Editing an antibody Fv against a DUF4242 domain

The target, a DUF4242 domain-containing protein from Gammaproteobacteria incertae sedis: MYVAIRHEISDSNAFWEKASSFVIPPDIKLLYSFPNQDGAKGNCLWEAESVAAVKKFVEGNLGQFSINEYYEVNPNNSIGIQ

The starting Fv: VH: QVQLVQSGAEVKKPGASVKVSCKASGYLSKYSSIHWVRQAPGQGLEYMGWIFLYTGSTNYAQKFQGRVTMTRDTSISTVYMEVRRLRSDDTAVYYCATLNQYDFVWGQGTLVTVSS VL: DIVMTQSPSSLSASVGDRVTITCRASQNIDDELHWYQHEPGKAPKLLIYAASHLEGGVTSRFSGSGSGTDFTLTISTLQPEDFATYYCLQVYELPWTFGGGTKVDIK

In silico complex, binder last:
């Protein structure tokens, strides 16, 4: 399944530094990462077993630097991921 | 898709410094890190540290603290790793690498020979 | 720094043998351990990630197991191309650390 995340990032340097060094576990896969110009916002797309798996990983590693919204993506009505 | 291309082999005397370059060819986000690993002849792999490209922030393994400096020039997509006060046991192949999910994309390696 | 203790440091084996290599971490690292195959003059090749997951394109003769502090790499039926040095790498906490390596030689 696919999980989209919208990040509102309070500490841009810490957020992106941590993201550059974390090792992604095998049950989730980062497909796209879309930072805005100043790195205070970002959107990501993940492939995963569940929303909970992505949320656990992202909150555990990045949650102190951001407020994150998670939602399941419908791939059958999406453009660019099939 | 990214390739890491390192500078050529170097021969140095004890007490000198060496600066190895690692240039990204292809796409590499400024929110990426470059890691450095070495292997002395007949020895195991040894993690040296990393540099975060966006800020230039570094983290060094304890063994290398104080002798190693990593820097970057984002305008040419290049990082540098410098070892100062070289000793003969610094003779090694030095690799740069960048993380793709859980695996590294490796540079080709740079042989540094330290001999009197 | 997390210490990775790898054993044996070397072994001799014949084609067709089952080979077992172990790594022990100085603290819990969950399953955040990778296994690499390495030949001098080449970049390390990832075999197993996250303790037990086979990297794409790697022969199923390789398998990994373990979690916490004790980890095992197994080669089920040793082939001529498998004579190399093997390393574990913990990716739980920076700075990352390699095990000391296991050289697998032809008997």
């Amino acid at each position: 399944m696919y999980v989209a995340i919208r990040h509102e990032i309070s500490d841009s340097n810490a957020f992106w530094e941590k993201a550059s060094s974390f090792v992604i576990p095998p049950d989730i896969k980062l497909l796209y990462s879309f930072p805005n110009q100043d790195g205070a916002k970002g959107n990501c797309l993940w492939e995963a077993e569940s929303v909970a798996a992505v949320k656990k990983f992202v909150e555990g590693n990045l949650g102190q630097f951001s407020i994150n919204e998670y939602y399941e993506v419908n791939p059958n009505n999406s453009i660019g991921i099939q | 898709q990214v390739q890491l291309v390192q500078s050529g082999a170097e021969v140095k005397k004890p007490g000198a410094s060496v600066k190895v370059s690692c240039k990204a060819s292809g796409y590499l986000s400024k929110y990426s890190s470059i890691h450095w690993v070495r292997q002395a002849p007949g020895q195991g792999l040894e993690y040296m540290g990393w540099i975060f490209l966006y800020t230039g922030s570094t983290n060094y393994a304890q063994k290398f603290q104080g002798r190693v400096t990593m820097t970057r020039d984002t305008s040419i997509s290049t990082v540098y790793m410098e070892v100062r006060r070289l000793r003969s046991d610094d003779t090694a192949v030095y690799y740069c690498a960048t993380l793709n999910q859980y695996d590294f994309v490796w540079g080709q390696g740079t042989l540094v020979t330290v001999s009197s | 720094d997390i210490v990775m203790t790898q054993s044996p440091s070397s072994l001799s084996a014949s084609v067709g043998d089952r080979v077992t290599i172990t790594c022990r971490a100085s603290q819990n690292i969950d399953d955040e351990l990778h296994w690499y195959q390495h030949e001098p003059g080449k970049a390390p090749k990832l075999l197993i990630y996250a303790a037990s997951h086979l990297e794409g394109g790697v022969t199923s003769r390789f398998s990994g197991s373990g979690s916490g502090t004790d980890f095992t790499l197994t080669i089920s039926t040793l082939q001529p191309e498998d004579f190399a040095t093997y390393y574990c790498l913990q990716v739980y906490e920076l700075p990352w650390t390699f095990g000391g390596g296991t050289k697998v030689d032809i008997k």

The site spans a target helix (Asn13 to Ser21), the following loop (Phe22 to Pro26) and strand residues Leu30 and Pro35. Numbering is sequential within VH and VL. All structures and binding outcomes here are computed, not measured. Each step edits the parent, the best design so far.

Step 1. How do arginine in place of VH Tyr102 and tyrosine in place of VL Val91 alter the interaction? Prediction: it is enhanced. In CDR-H3, Tyr102 only grazes target Val23 and Ile24, whereas arginine, a long hydrogen-bond donor, reaches the backbone of Ile24 and Pro25. Tyr91 in CDR-L3 keeps valine's contact with target Val23. Both edits carry forward, their separate contributions unknown.

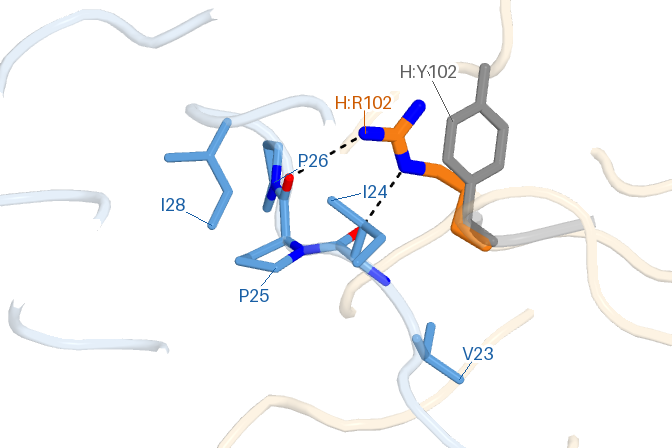
Arginine in place of VH Tyr102 near target Val23 to Pro26 and Ile28, with the old side chain gray, the new orange and the target blue. These views use one predicted model apiece and draw its polar contacts as dashes; the description keeps to bonds found in a majority of the models.

Step 2. Are glycine, serine and tyrosine in place of VH Phe52, Tyr54 and Leu99, respectively, an upgrade or a downgrade? Prediction: a large downgrade. The variant has no reliable docked position. In the parent, Phe52 in CDR-H2 covers target Trp16, Glu17 and Ser20, Leu99 meets Ser21 and Val23, and Tyr54 brushes Asn13. Removing the Phe52 ring is one plausible cause.

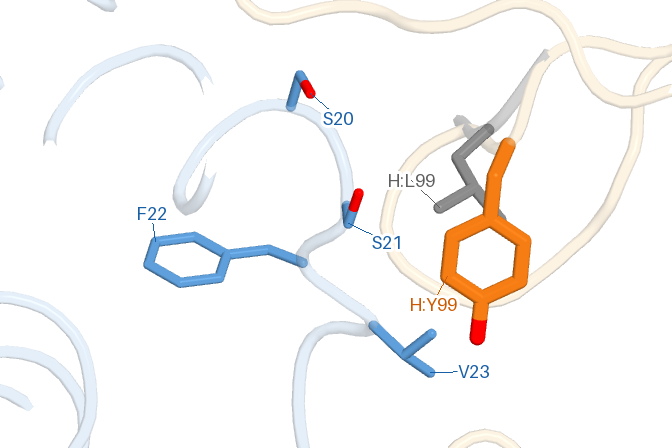
Tyrosine in place of VH Leu99, overlaid on the parent's pose, near target Ser20 to Val23.

Step 3. With alanine in place of VH Ser32 and valine in place of VL Tyr91, is binding worse than the parent's? Prediction: yes, far worse. Position 32 skims target Ser20 either way, and valine still meets Val23, but VH Arg102 loses its bond to the target's Ile24 backbone. The bulkier tyrosine may help position that arginine.

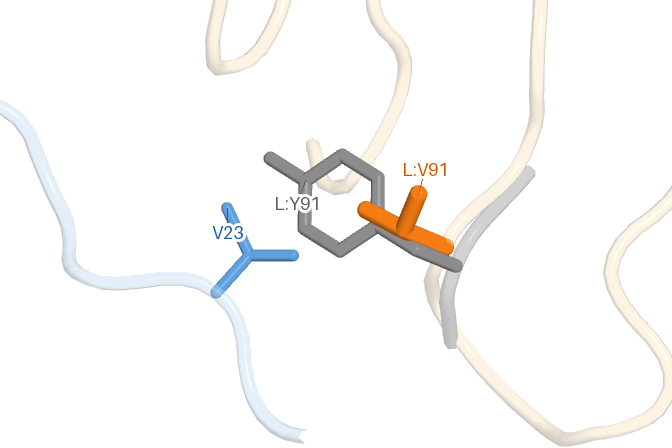
Valine in place of VL Tyr91 beside target Val23.

Step 4. What happens to binding with isoleucine in place of VH Leu99 and valine in place of VL Tyr91? Prediction: it likely falls sharply. Isoleucine, branched nearer the backbone, keeps target Ser21 but loses Val23, which Val91 still touches. The edit shared with step 3 casts suspicion on Val91.

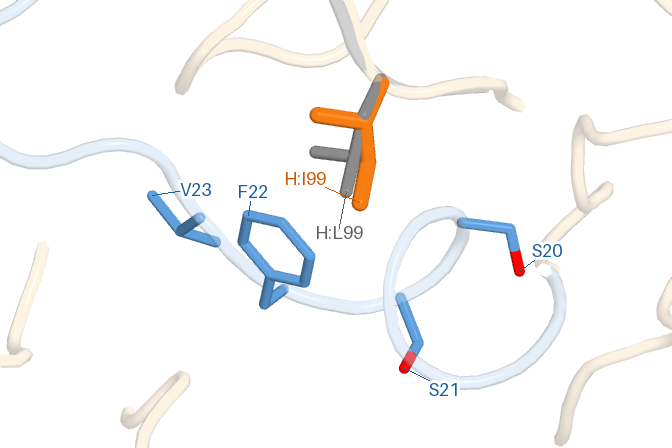
Isoleucine in place of VH Leu99 near target Ser20 to Val23.

Step 5. How is the interaction altered by glutamine in place of VH Tyr54, leucine in place of VL His53 and valine in place of VL Tyr91? Prediction: it is greatly diminished. The old residues touch target Asn13, Pro26 and Val23, respectively, while none of the new ones holds a lasting contact. VL Ala50 also leaves Pro26. New packing by VH Arg102 on Pro26 and VL His34 on Val23 apparently cannot compensate.

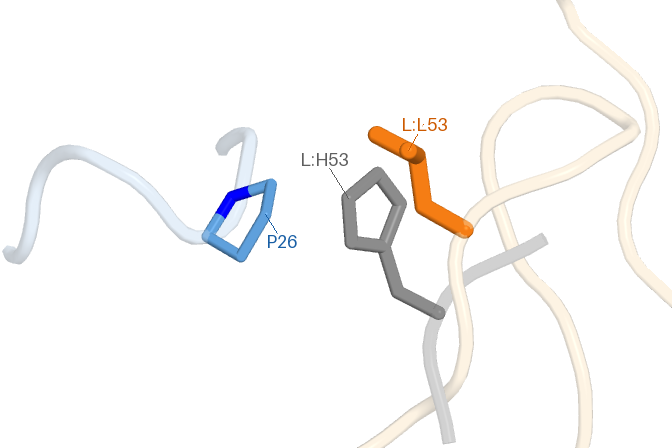
Leucine in place of VL His53 near target Pro26.

Step 6. Are alanine in place of VH Phe52 and tryptophan in place of VL Tyr91 an upgrade or a downgrade? Prediction: a steep downgrade. Tryptophan keeps target Val23, but alanine loses Trp16 and hardly reaches Glu17 or Ser20. Nearby VH residues gain helix contacts, while VH Leu99 leaves Ser21 and VL Ala50 leaves Pro26. A methyl group seems too small to replace the ring.

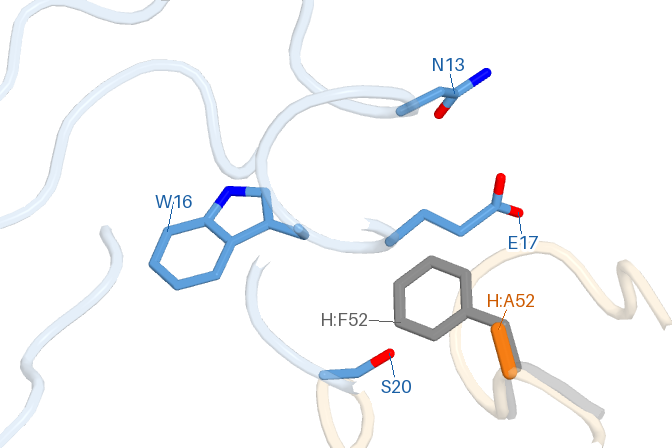
Alanine in place of VH Phe52 near target Asn13, Trp16, Glu17 and Ser20.

Step 7. With phenylalanine in place of VH Tyr31 and valine in place of VH Leu99, is binding worse? Prediction: no, it is comparable. In CDR-H1, phenylalanine preserves packing on target Trp16 and Pro35, suggesting the hydroxyl is dispensable. The shorter valine gives up packing on Ser21 and Val23, and VH Arg102 loses its Ile24 bond, with little apparent cost. The parent stays.

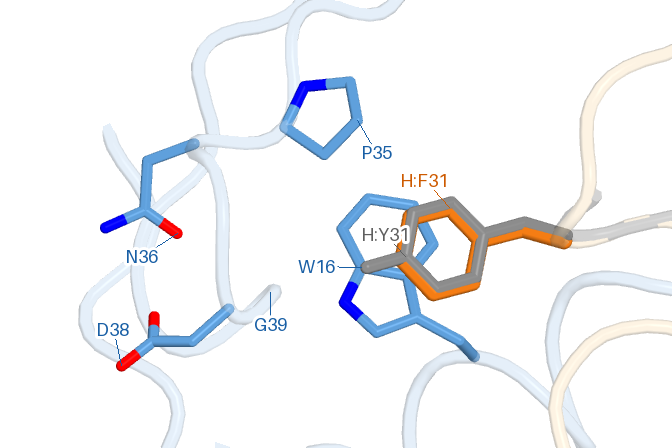
Phenylalanine in place of VH Tyr31 near target Trp16, Pro35, Asp38 and Gly39.

Step 8. What happens to binding with leucine in place of VH Phe52 and serine in place of VH Thr55? Prediction: it likely drops a long way. Leucine retains only target Glu17, and serine gives up Asn13, which VH Tyr54 picks up. VH Trp50 shifts from Glu17 to Ser21, displacing the contact made by VH Leu99. Hydrophobicity without a broad ring may be insufficient at 52.

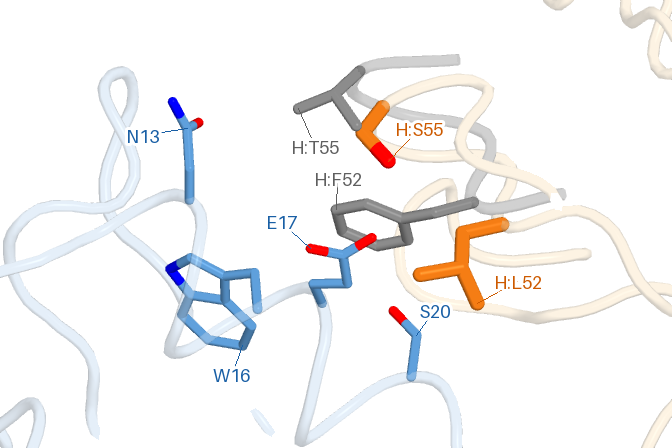
Leucine and serine in place of VH Phe52 and Thr55 near target Asn13, Trp16, Glu17 and Ser20.

Step 9. How do leucine in place of VH Tyr31 and alanine in place of VH Ser57 alter the interaction? Prediction: it is diminished. Leucine still lies against target Trp16 and Pro35, but alanine lacks the hydroxyl that bonds to Glu17. That loss is a reasonable explanation, though VL Ala50 also slips off Pro26.

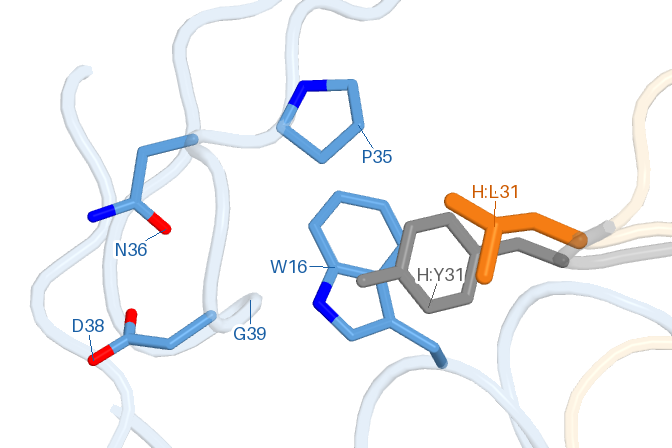
Leucine in place of VH Tyr31 near target Trp16, Pro35, Asp38 and Gly39.

Step 10. Are arginine in place of VL Tyr49 and glycine in place of VL Tyr91 an upgrade or a downgrade? Prediction: a major downgrade. At framework position 49, arginine keeps target Pro26, adds Val23 and Pro25, and bonds to the Ile24 backbone. However, VH Arg102 loses its Ile24 bond, Gly91 and VL Trp96 lose Val23, and VL Ala50 loses Pro26. The two arginines may compete, and glycine probably leaves a gap.

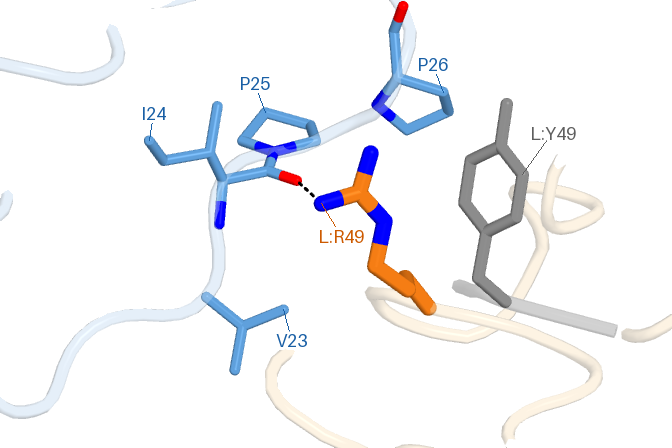
Arginine in place of VL Tyr49 near target Val23 to Pro26.

Step 11. With threonine in place of VH Ser33, phenylalanine in place of VH Leu99 and arginine in place of VL His34, is binding worse? Prediction: yes, much worse. Threonine gains a hydrogen bond to target Ser20, phenylalanine keeps Val23 but loses Ser21, and position 34 remains marginal. VH Gln101 trades its Leu30 backbone bond for one to Ala19, and VH Arg102 releases Ile24. Added bulk may push CDR-H3 out of position.

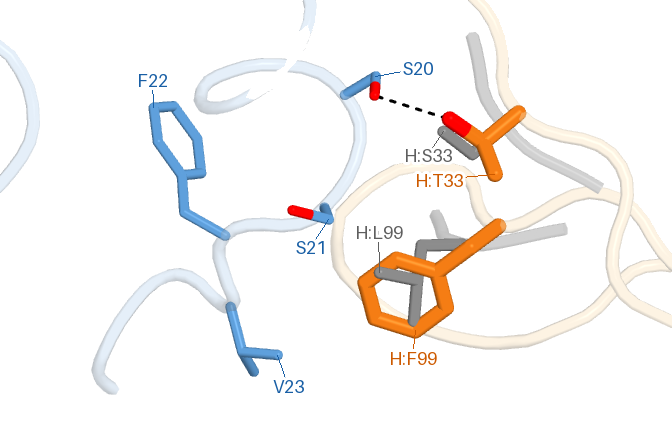
Phenylalanine and threonine in place of VH Leu99 and Ser33 near target Ser20 to Val23.

Step 12. What happens to binding with histidine in place of VH Ser57 and isoleucine in place of VL Leu94? Prediction: it likely goes up. Histidine preserves the hydrogen bond to target Glu17 and also rests its ring against that residue. Isoleucine loses leucine's faint touch on Ser21, so histidine is the likelier contributor. Both edits join the parent.

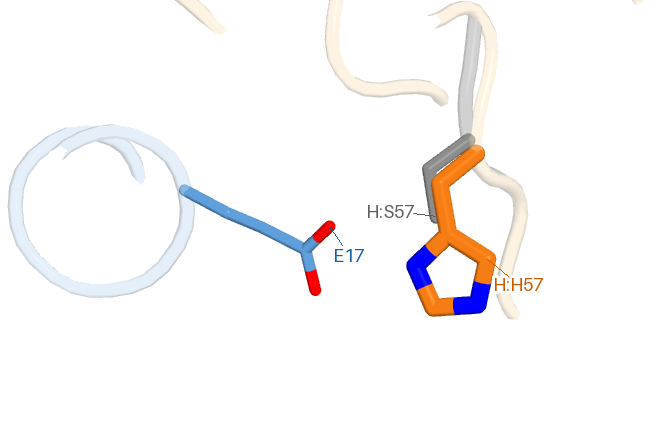
Histidine in place of VH Ser57 beside target Glu17.

Step 13. How is the interaction altered by asparagine in place of VH Thr55, aspartate in place of VL Tyr49 and phenylalanine in place of VL Trp96? Prediction: it is enhanced. Aspartate keeps target Pro26, while positions 55 and 96 loosen their contacts with Asn13 and Val23, which hardly explains a gain. The benefit may be indirect, since VH Gln101 now packs against Leu30 and VH Arg102 against Pro26. All three edits carry forward.

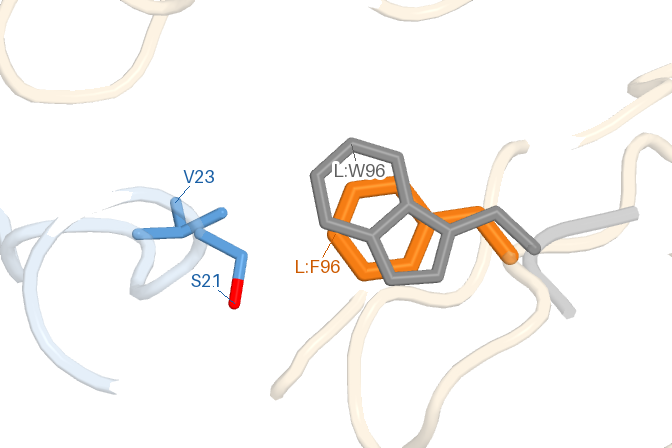
Phenylalanine in place of VL Trp96 near target Ser21 and Val23.

Step 14. Are aspartates in place of VH Tyr31 and VL Ala50 an upgrade or a downgrade? Prediction: a large downgrade. Asp31 keeps target Trp16 but loses Pro35, and Asp50 still meets Pro26. Both put charge against nonpolar rings, where shedding water is probably costly.

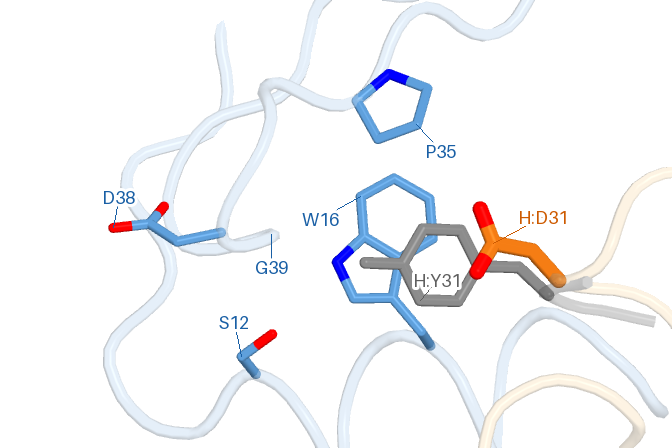
Aspartate in place of VH Tyr31 near target Ser12, Trp16, Pro35, Asp38 and Gly39.

Step 15. With phenylalanine in place of VH Gln101 and arginine in place of VL Tyr91, is binding worse? Prediction: yes, by a wide margin. No dependable pose emerges. The parent's Gln101 bonds to the target's Leu30 backbone and pairs main chains with Ile24. Phenylalanine cannot supply the side-chain bond, and arginine would bring charge to hydrophobic Val23. Either could be responsible.

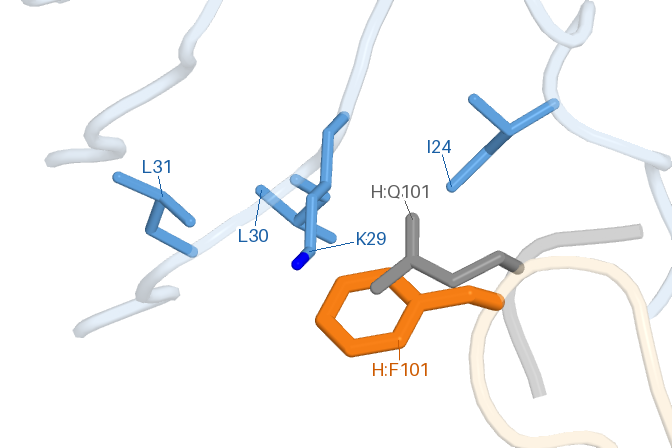
Phenylalanine in place of VH Gln101 near target Ile24 and Lys29 to Leu31.

Step 16. What happens to binding with alanine, glutamate and tryptophan in place of VH Tyr31, Ser33 and Gln101, respectively? Prediction: it likely falls steeply. The placement is again uncertain, so explanations are tentative. Alanine removes the ring on target Trp16 and Pro35, glutamate replaces Ser20's small hydrogen-bond partner, and tryptophan may crowd Leu30.

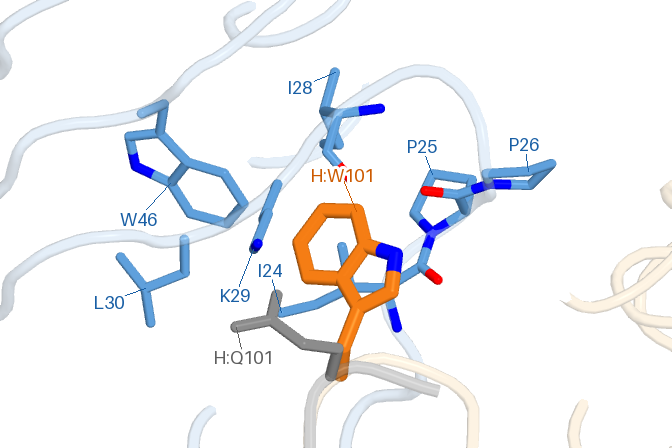
Tryptophan in place of VH Gln101, overlaid on the parent's pose, near target Ile24 to Pro26, Ile28 to Leu30 and Trp46.

The best design comes from step 13, with a confidently modelled interface and far better predicted binding than the start: VH: QVQLVQSGAEVKKPGASVKVSCKASGYLSKYSSIHWVRQAPGQGLEYMGWIFLYNGHTNYAQKFQGRVTMTRDTSISTVYMEVRRLRSDDTAVYYCATLNQRDFVWGQGTLVTVSS VL: DIVMTQSPSSLSASVGDRVTITCRASQNIDDELHWYQHEPGKAPKLLIDAASHLEGGVTSRFSGSGSGTDFTLTISTLQPEDFATYYCLQYYEIPFTFGGGTKVDIK

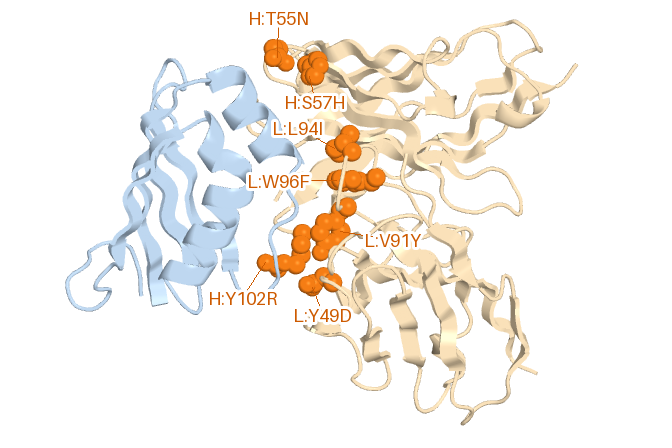
The final complex, with the target pale blue, the binder pale orange and side chains that differ from the start as orange spheres.

Along the target helix, the predictions favor aromatic rings at VH 31 and 52 to cover Trp16 and its neighbors, serine at VH 33 for Ser20, and histidine at VH 57 beside VH Trp50 for Glu17. Along the target loop and strand, they favor backbone hydrogen bonds from VH Gln101 to Ile24 and Leu30, and from VH Arg102 to Ile24, Pro25 and Ile28. Target Val23 suits VL Tyr91 and a modest aliphatic residue at VH 99, while Pro26 rests against VL Asp49, Ala50 and His53.

Because the edits come in groups, the cautions are inferences. The predictions argue against shrinking VH Phe52, replacing VL Tyr91, putting aromatics at VH 99 or 101, and adding acidic side chains at VH 31 or VL 50.